# Designing a nanobody against an Oscillibacter SCP domain

The surface covered by this nanobody lies on an SCP domain-containing protein from Oscillibacter. It comprises a largely polar loop, the helix that follows it, a β-strand with backbone groups available for pairing, and part of a second helix.

The target sequence is: MKKLHKFWTVLAAAALAAALAVPAQATAWEAGTNANISSAAAEKKEDKPLTAEEFSSEVLRLVNEERADEGLESFGTDAKLAKVAAVRAEESATKFAHERPDGRSVSTAFADEGITFVKAGENLGKGQKTPDELVKDWMESKTHRANILSEKFTVAELGFFTNSAGKIYTALMFLTPSES

The starting nanobody sequence is: QVQLVESGGGSVQAGGSLRLSCAASGNTKKIRYMGWFRQGPGKEREGVASINVKNGSTYYTDSVKGRFTISQDNAKNTIYLQMNSLKPEDTAMYFCAGVRINEDYPEVAHLTMYWGRGTQVTVSS

This is the structural model for those sequences.
């Protein structure tokens, strides 16, 4: 199987934060057939932006597909690294750089969660609307792709943040844990 | 390759002072941050202090603020940790760390952490 990227035209997920308040509608919206009574569930589900969890899960799935295509093991998960990723995604909306808004190294975000490492990495994304677009952009960039296809990293987690204008910021965090 | 060599550890009475040094050698050009971690008996390694070696900005964990001072001598590729008002709970193996970051790609970071072998600090009551 060669590099196959699923084409994904998920609409403007940029309004995810706002969509969290989407109210439940009448049960008719559940049908999703040809409801001109606005089967809002089906149409809203189709237009509804992905939640942070849905976006993150799909990104990680796509990243692991890219690794499988190259004969690599999937990344493991780590709850502490997930917290680092969430913090970094939000910080990148203030300052889109590996240096944290307070001037500290990104390595301190790992230390804040009690993580020590031999190697770590960070891929930032801003403005991508879908998981497919994000992973495609990273795979087309030599340096972003190198982190994703690294044999040195064993764990990865994605952070997701949407600012007040609906713009999506992501941080894919990579780790080679320290022995102790 | 980067090598980090600590010195200045030892034993001291509570309230005393020690000064640690860490000399970096090898390919140090891309080292952006240097700092100190410590590991006490039965504890995990924790960050103590760090310095951005390019602009001099410093960070301290709360338990050492006001007592410890990190500094650098760029001509010698060396950082220092001045430890004053030492307490028994400061007893630990102290490790120098250096962080290499690729500066050419602001949206992509690949970090390598380099560690020294550590120097023991023992503070007796």
């Amino acid at each position: 199987m060669k590099k196959l990227h699923k084409f994904w035209t998920v609409l403007a997920a940029a309004a995810l934060a706002a969509a969290l308040a989407v109210p439940a509608q009448a049960t008719a919206w559940e049908a999703g057939t040809n409801a001109n009574i606005s089967s809002a569930a089906a149409e809203k589900k189709e237009d509804k932006p992905l939640t942070a969890e849905e976006f993150s899960s799909e990104v990680l799935r796509l990243v692991n597909e890219e690794r499988a295509d190259e004969g690599l093991e999937s990344f493991g998960t780590d709850a502490k690294l997930a917290k680092v990723a969430a913090v970094r995604a939000e910080e990148s909306a203030t300052k889109f750089a590996h240096e944290r808004p307070d001037g500290r190294s990104v390595s301190t975000a790992f230390a804040d969660e009690g993580i020590t490492f031999v190697k770590a990495g960070e891929n930032l994304g801003k403005g991508q609307k879908t998981p497919d677009e994000l992973v495609k952009d990273w795979m087309e960039s030599k340096t972003h792709r190198a982190n994703i296809l690294s044999e040195k990293f064993t764990v990865a987690e994605l952070g997701f943040f949407t600012n007040s204008a609906g713009k999506i910021y992501t941080a894919l965090m990579f780790l080679t844990p320290s022995e102790s | 390759q980067v090598q980090l060599v600590e010195s200045g550890g030892g034993s001291v009475q509570a309230g005393g002072s020690l000064r640690l040094s860490c000399a970096a050698s090898g390919n140090t050009k891309k080292i952006r941050y240097m700092g100190w971690f410590r590991q006490g008996p039965g504890k995990e390694r924790e960050g103590v202090a760090s310095i951005n070696v390019k602009n001099g900005s410093t960070y301290y964990t709360d338990s050492v603020k006001g007592r410890f001072t990190i500094s650098q001598d760029n001509a010698k590729n060396t950082i220092y940790l001045q430890m004053n008002s030492l307490k028994p709970e400061d007893t630990a193996m102290y490790f120098c760390a250096g962080v290499r970051i690729n500066e050419d790609y602001p949206e992509v970071a690949h970090l390598t952490m380099y560690w020294g072998r550590g120097t023991q600090v023992t503070v007796s009551s």

Residues are numbered sequentially along each chain, without an antibody numbering scheme. All structures here are computed, and each reported shift in binding comes from a model's assessment of the predicted interface rather than from measurement.

In the starting design, the binder's CDR3 loop runs along the target strand, making backbone hydrogen bonds to Val118, Ala120, Glu122 and Leu124. CDR1 and CDR2 meet the target loop around Glu99, Arg104 and Ser105. Each step modifies the reference, meaning the best design so far, and is compared with it.

1. The change Y33D, in CDR1, is expected to help binding. The binder's Tyr33 hydrogen-bonds to target Glu99 and rests against Ser105, whereas the shorter aspartate hydrogen-bonds to target Ser105 and Ser107. A carboxylate is a natural partner for serine hydroxyls. The binder also shifts on the surface, bringing its Glu103 against target His98 and giving its Ala109 a backbone hydrogen bond to that histidine. The gain may therefore owe as much to repositioning as to the new side chain. Asp33 enters the reference.

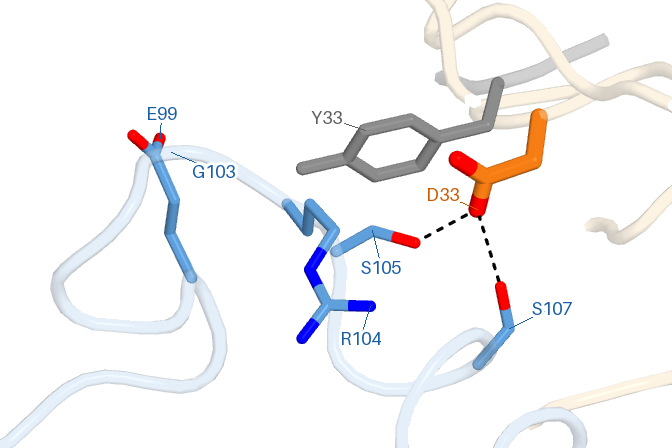
Y33D near target Glu99, Ser105 and Ser107, with the old side chain in gray, the new one in orange and target residues in blue. Throughout, dashed lines are the polar contacts of just the one model drawn; the description keeps to bonds found in a majority of the models.

2. In CDR3, E107G is computed to be favorable. The binder's Glu107 lies against target Phe96 and pairs through its backbone with Leu124. Glycine gives up the Phe96 contact, keeps the pairing and adds a backbone hydrogen bond to target His144. Because glycine can adopt backbone angles that other residues cannot, it may let the loop settle closer to the target. The change is carried forward.

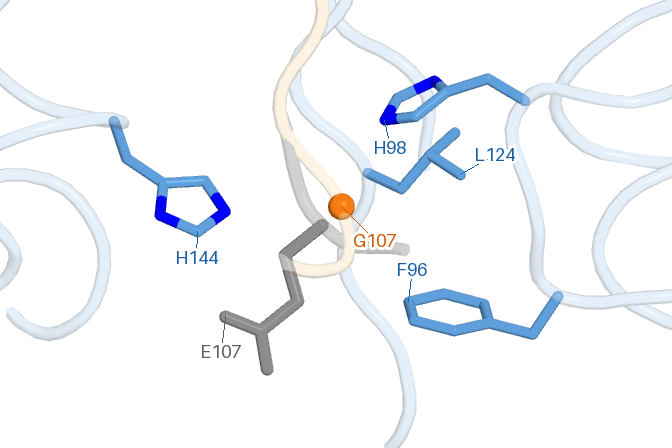
E107G with target Phe96, His98, Leu124 and His144.

3. Placing an aromatic ring in CDR3 with E103F is expected to hurt. Both side chains lie against target His98, and in the variant the binder's Asp104 also reaches target Thr143. These contacts do not account for the decline, although an acidic group may suit the histidine's surroundings better than a hydrophobic ring. The reference keeps Glu103.

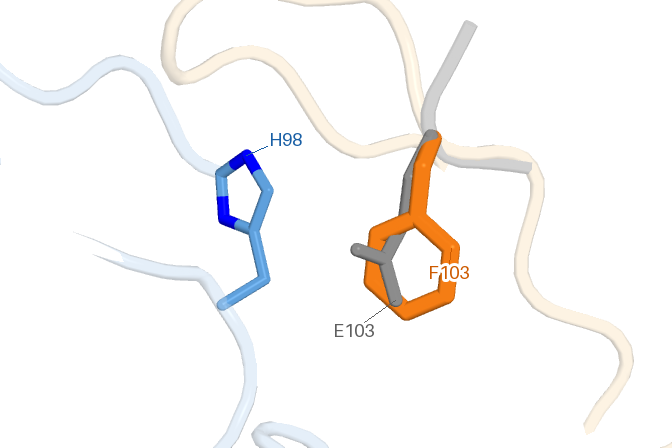
E103F beside target His98.

4. D33T leaves predicted binding about the same. Threonine only grazes target Ser105 and Ser107, to which the binder's Asp33 hydrogen-bonds, while the binder's His110 gains contact with target Lys119. Either that contact compensates, or the serine bonds matter less than having a compact, polar residue here. Asp33 stays.

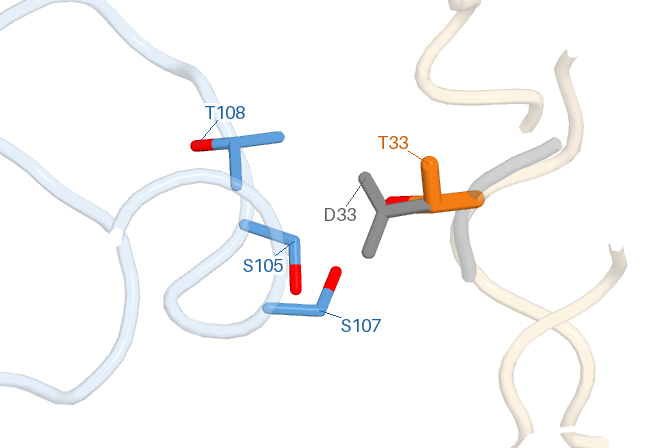
D33T with target Ser105, Ser107 and Thr108.

5. Together, N52D in CDR2 and A109L in CDR3 are computed to be unfavorable. The binder's Asn52 hydrogen-bonds to the backbone of target Gly103, but aspartate, which lacks the amide donor, makes only glancing contact. Leucine at binder position 109 reaches target Val106 and still pairs with Glu122, yet loses alanine's backbone bonds to target His98 and Asn147. The binder moves, also breaking the bonds from its Asn55 to target Gly103 and from its Gly107 to target Leu124. Either change could be responsible, and neither is kept.

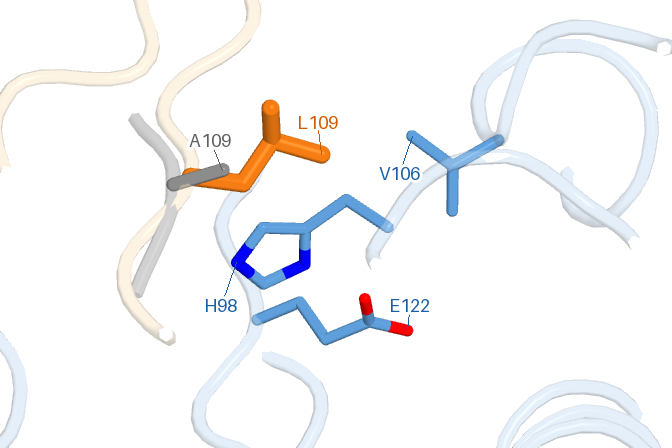
A109L with target His98, Val106 and Glu122.

6. With M113Q, near the end of CDR3, the change is expected to help. The binder's Met113 rests on target Phe117 and pairs with the backbone of Val118. Glutamine preserves both interactions and adds a hydrogen bond to the Phe117 backbone. It has a reach similar to methionine's, and its amide tip probably satisfies a polar group that methionine leaves unused. Gln113 joins the reference.

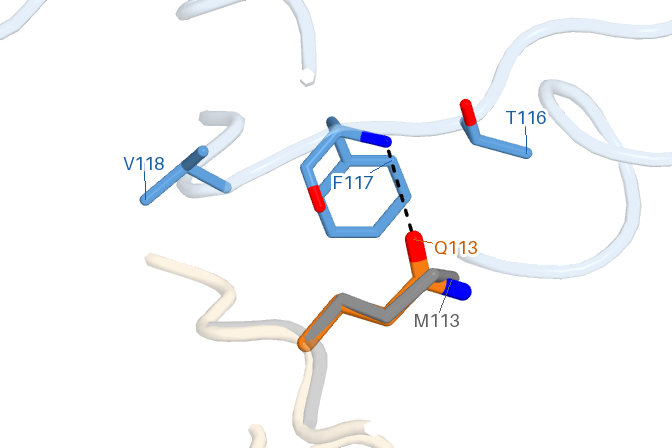
M113Q alongside target Thr116, Phe117 and Val118.

7. The pair D33E in CDR1 and S57R in CDR2 is computed to be favorable. The binder's longer Glu33 gives up the hydrogen bond to target Ser107, but bonds to both the side chain and backbone of Ser105 and lies against Thr108. Arg57 retains serine's hydrogen bond to the backbone of target Asp102 and extends its contact from Gly103 alone to Asp102 and Arg104 as well. Fuller coverage of the target loop is a plausible cause, though this step cannot divide the credit. Both changes are carried forward.

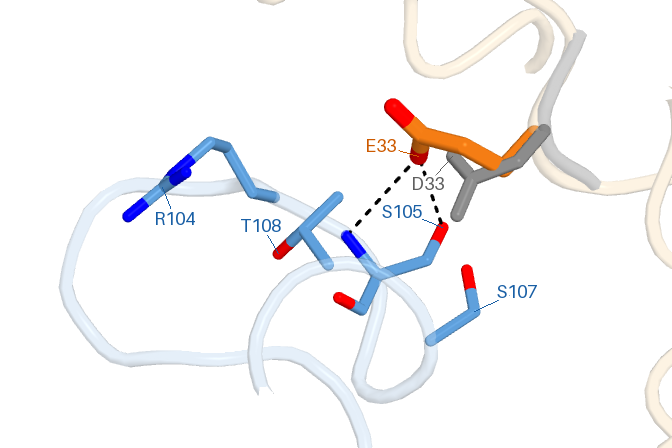
D33E with target Arg104, Ser105, Ser107 and Thr108.

8. L111I, in CDR3, is expected to hurt considerably. The binder's Leu111 sits between the target's helix and strand, touching Val106, Ser107, Phe117 and Ala120. Isoleucine keeps the backbone pairing with Ala120 but loses Ser107. In addition, the binder's Val99 leaves target Phe117, and its Gln113 no longer hydrogen-bonds to that residue. Isoleucine is the same size as leucine but branches closer to the backbone, which suggests that this mostly hydrophobic site is selective about shape. Leu111 is retained.

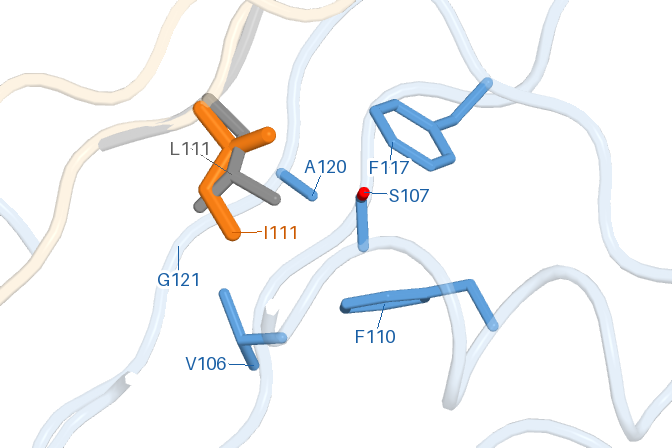
L111I among target Val106, Ser107, Phe110, Phe117, Ala120 and Gly121.

9. The single change A109M is computed to be strongly unfavorable. Like leucine in step 5, methionine reaches target Val106 and keeps the Glu122 pairing, at the cost of the backbone bonds to target His98 and Asn147. Other contacts go too: binder Glu33 with the backbone of target Ser105, binder Asn55 with target Glu99, and binder Glu103 with target His98. A large side chain here seems to wedge the surfaces apart. The reference keeps alanine.

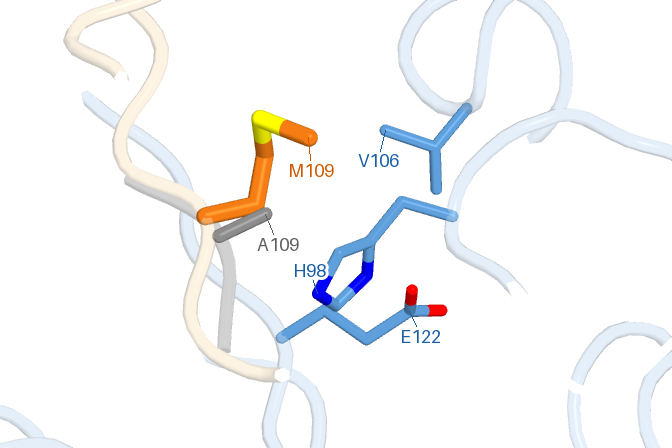
A109M with target His98, Val106 and Glu122.

10. Combining S50N in CDR2 with A109S in CDR3 is expected to hurt substantially. Binder position 50 only brushes target Thr108 with either side chain. Ser109 preserves all of alanine's contacts and adds a hydrogen bond to target His98, so the contacts leave the result unexplained. Burying a hydroxyl could be costly, or asparagine could disturb the nanobody itself, but the two changes are not separated. Both are discarded.

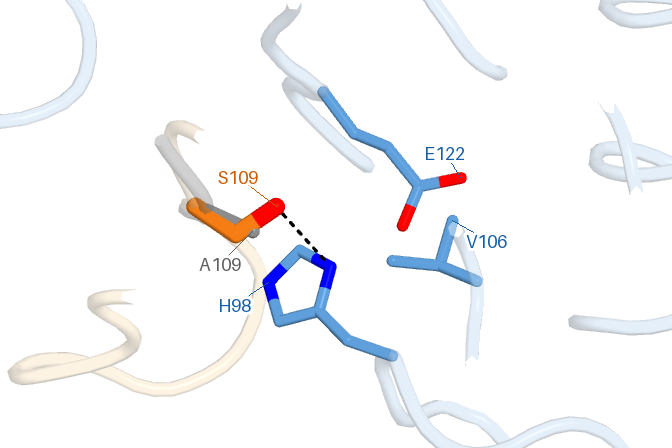
A109S with target His98, Val106 and Glu122.

11. For R57Y, in CDR2, the computed effect is unfavorable. Tyrosine still lies against target Asp102 and Gly103, but lacks arginine's hydrogen bond to the Asp102 backbone and its contact with Arg104. A rigid ring is probably less able to follow this loop than a long, flexible hydrogen-bond donor. The binder keeps Arg57.

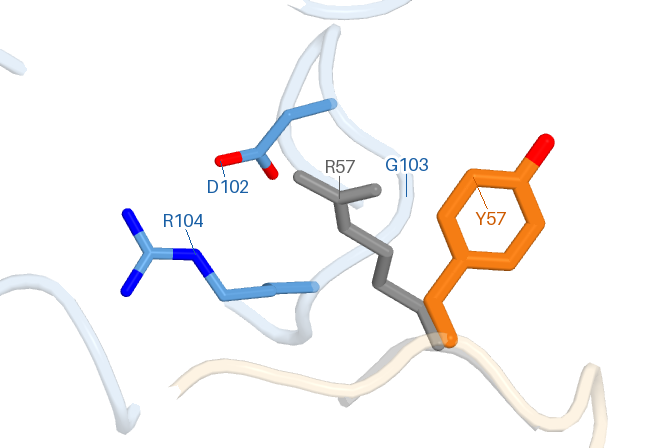
R57Y against target Asp102, Gly103 and Arg104.

12. E33I is expected to hurt by a wide margin. Isoleucine touches target Ser105, but cannot reproduce glutamate's hydrogen bonds and loses contact with Thr108. The effect spreads to CDR2, where the binder's Asn52 and Asn55 lose their bonds to the backbone of target Gly103, and Asn55 its bond to target Glu99. Binder position 33 thus appears to support its neighbors' polar contacts, which a bulky hydrophobic group disrupts. Glu33 remains.

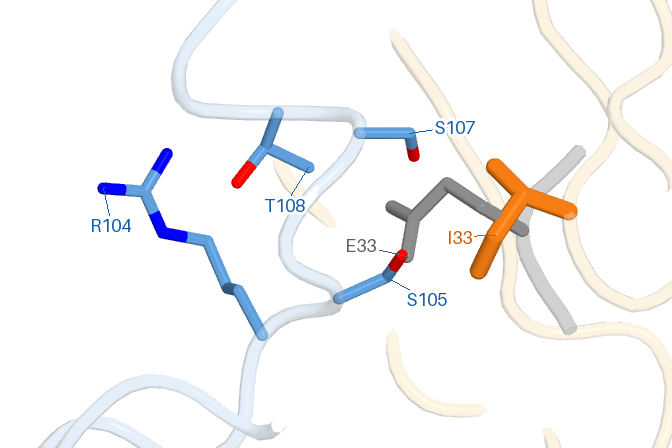
E33I with target Arg104, Ser105, Ser107 and Thr108.

13. Shortening a CDR3 side chain with E103D makes little computed difference. Aspartate lies against target His98 as glutamate does, although the binder's Ala109 loses its backbone bond to that histidine. Taken with step 3, this suggests that acidic or polar character matters more here than exact length. The reference is unchanged.

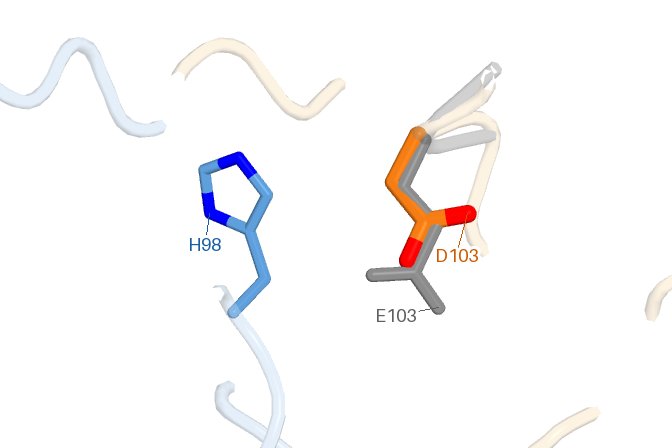
E103D beside target His98.

14. The change L111Y is computed to be unfavorable. Tyrosine keeps contact with target Val106 and Ala120, including the backbone pairing, but loses Ser107 and Phe117. The binder's Glu103 also leaves target His98. The ring apparently fits less well than leucine, though the contacts do not show why it costs less than isoleucine. Leu111 stays in the reference.

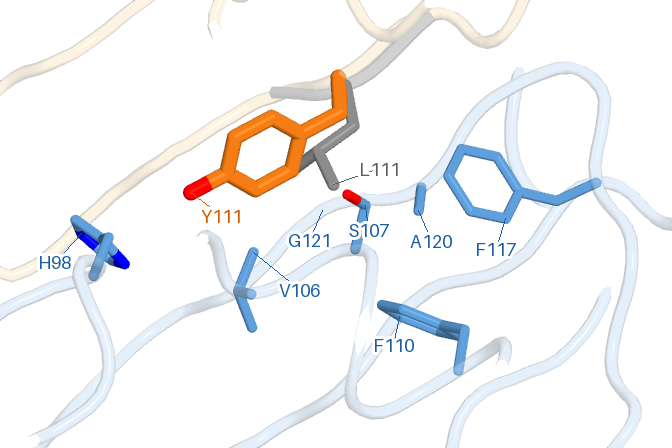
L111Y among target His98, Val106, Ser107, Phe110, Phe117, Ala120 and Gly121.

15. Y105N, in CDR3, is expected to be roughly neutral. Both binder side chains rest on target Thr143, and asparagine adds a hydrogen bond to it. A new bond need not bring a net gain, since it may merely replace one made to water. Tyr105 is kept.

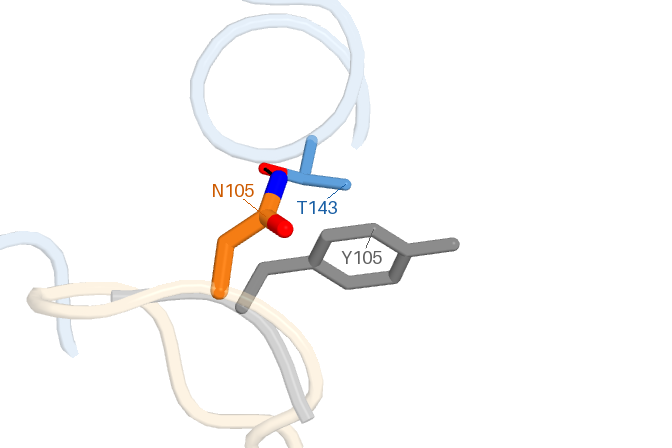
Y105N beside target Thr143.

16. Restoring the starting residue with E33Y is computed to be highly unfavorable. Tyrosine hydrogen-bonds to target Glu99 and lies against Arg104 and Ser105, but forfeits glutamate's bonds to Ser105 and its contact with Thr108. As with isoleucine, the binder's Asn52 and Asn55 lose their bonds to target Gly103, and Asn55 its bond to Glu99. The ring seems to gain its own bond at the expense of the surrounding network. The reference retains Glu33.

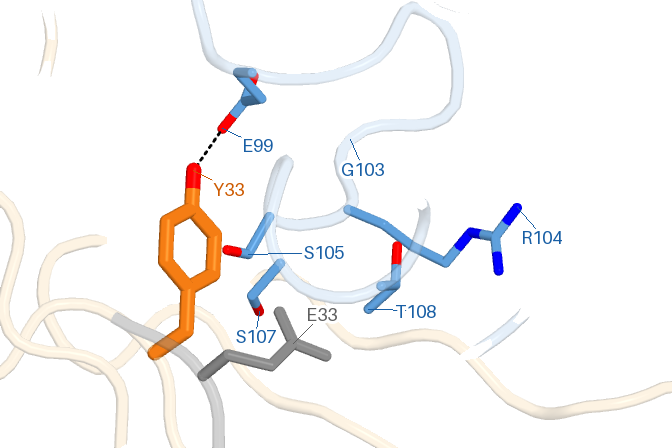
E33Y with target Glu99, Gly103, Arg104, Ser105, Ser107 and Thr108.

The best design overall is the one from step 7, which differs from the start by Y33E, S57R, E107G and M113Q. It is predicted to bind far better than the starting nanobody, and its interface is modelled with confidence.

Its sequence is: QVQLVESGGGSVQAGGSLRLSCAASGNTKKIREMGWFRQGPGKEREGVASINVKNGRTYYTDSVKGRFTISQDNAKNTIYLQMNSLKPEDTAMYFCAGVRINEDYPGVAHLTQYWGRGTQVTVSS

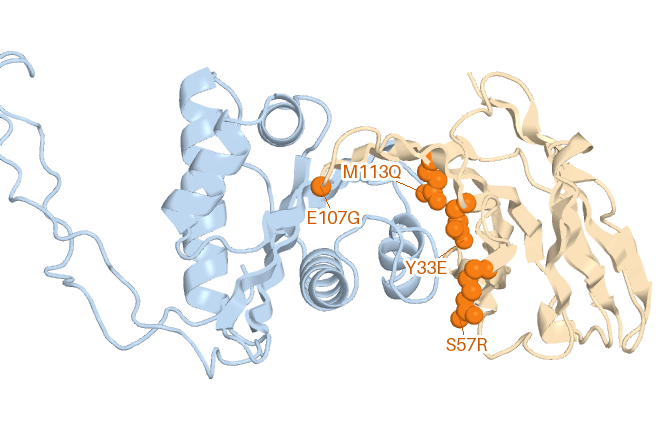
The final complex, with the target in pale blue, the binder in pale orange and the side chains that differ from the start as orange spheres.

For this target, the predictions favor a CDR3 that pairs closely with the strand from Val118 to Leu124. In the binder, this calls for glycine at 107 and alanine at 109, where the backbone also bonds to target His144, His98 and Asn147. Leucine at 111 suits the site formed by target Val106, Ser107, Phe117 and Ala120, and glutamine at 113 both covers Phe117 and bonds to its backbone.

Against the target loop from Glu99 to Ser105, the predictions favor polar binder side chains: glutamate at 33 together with arginine at 57, alongside the existing asparagines at 52 and 55. Binder position 103 accepts either acidic residue, and 105 accepts tyrosine or asparagine. The predictions argue against tyrosine or isoleucine at 33 and 111, the aromatic rings tried at 57 and 103, and added bulk at 109. Across the interface, they favor side chains that leave the neighboring hydrogen bonds intact.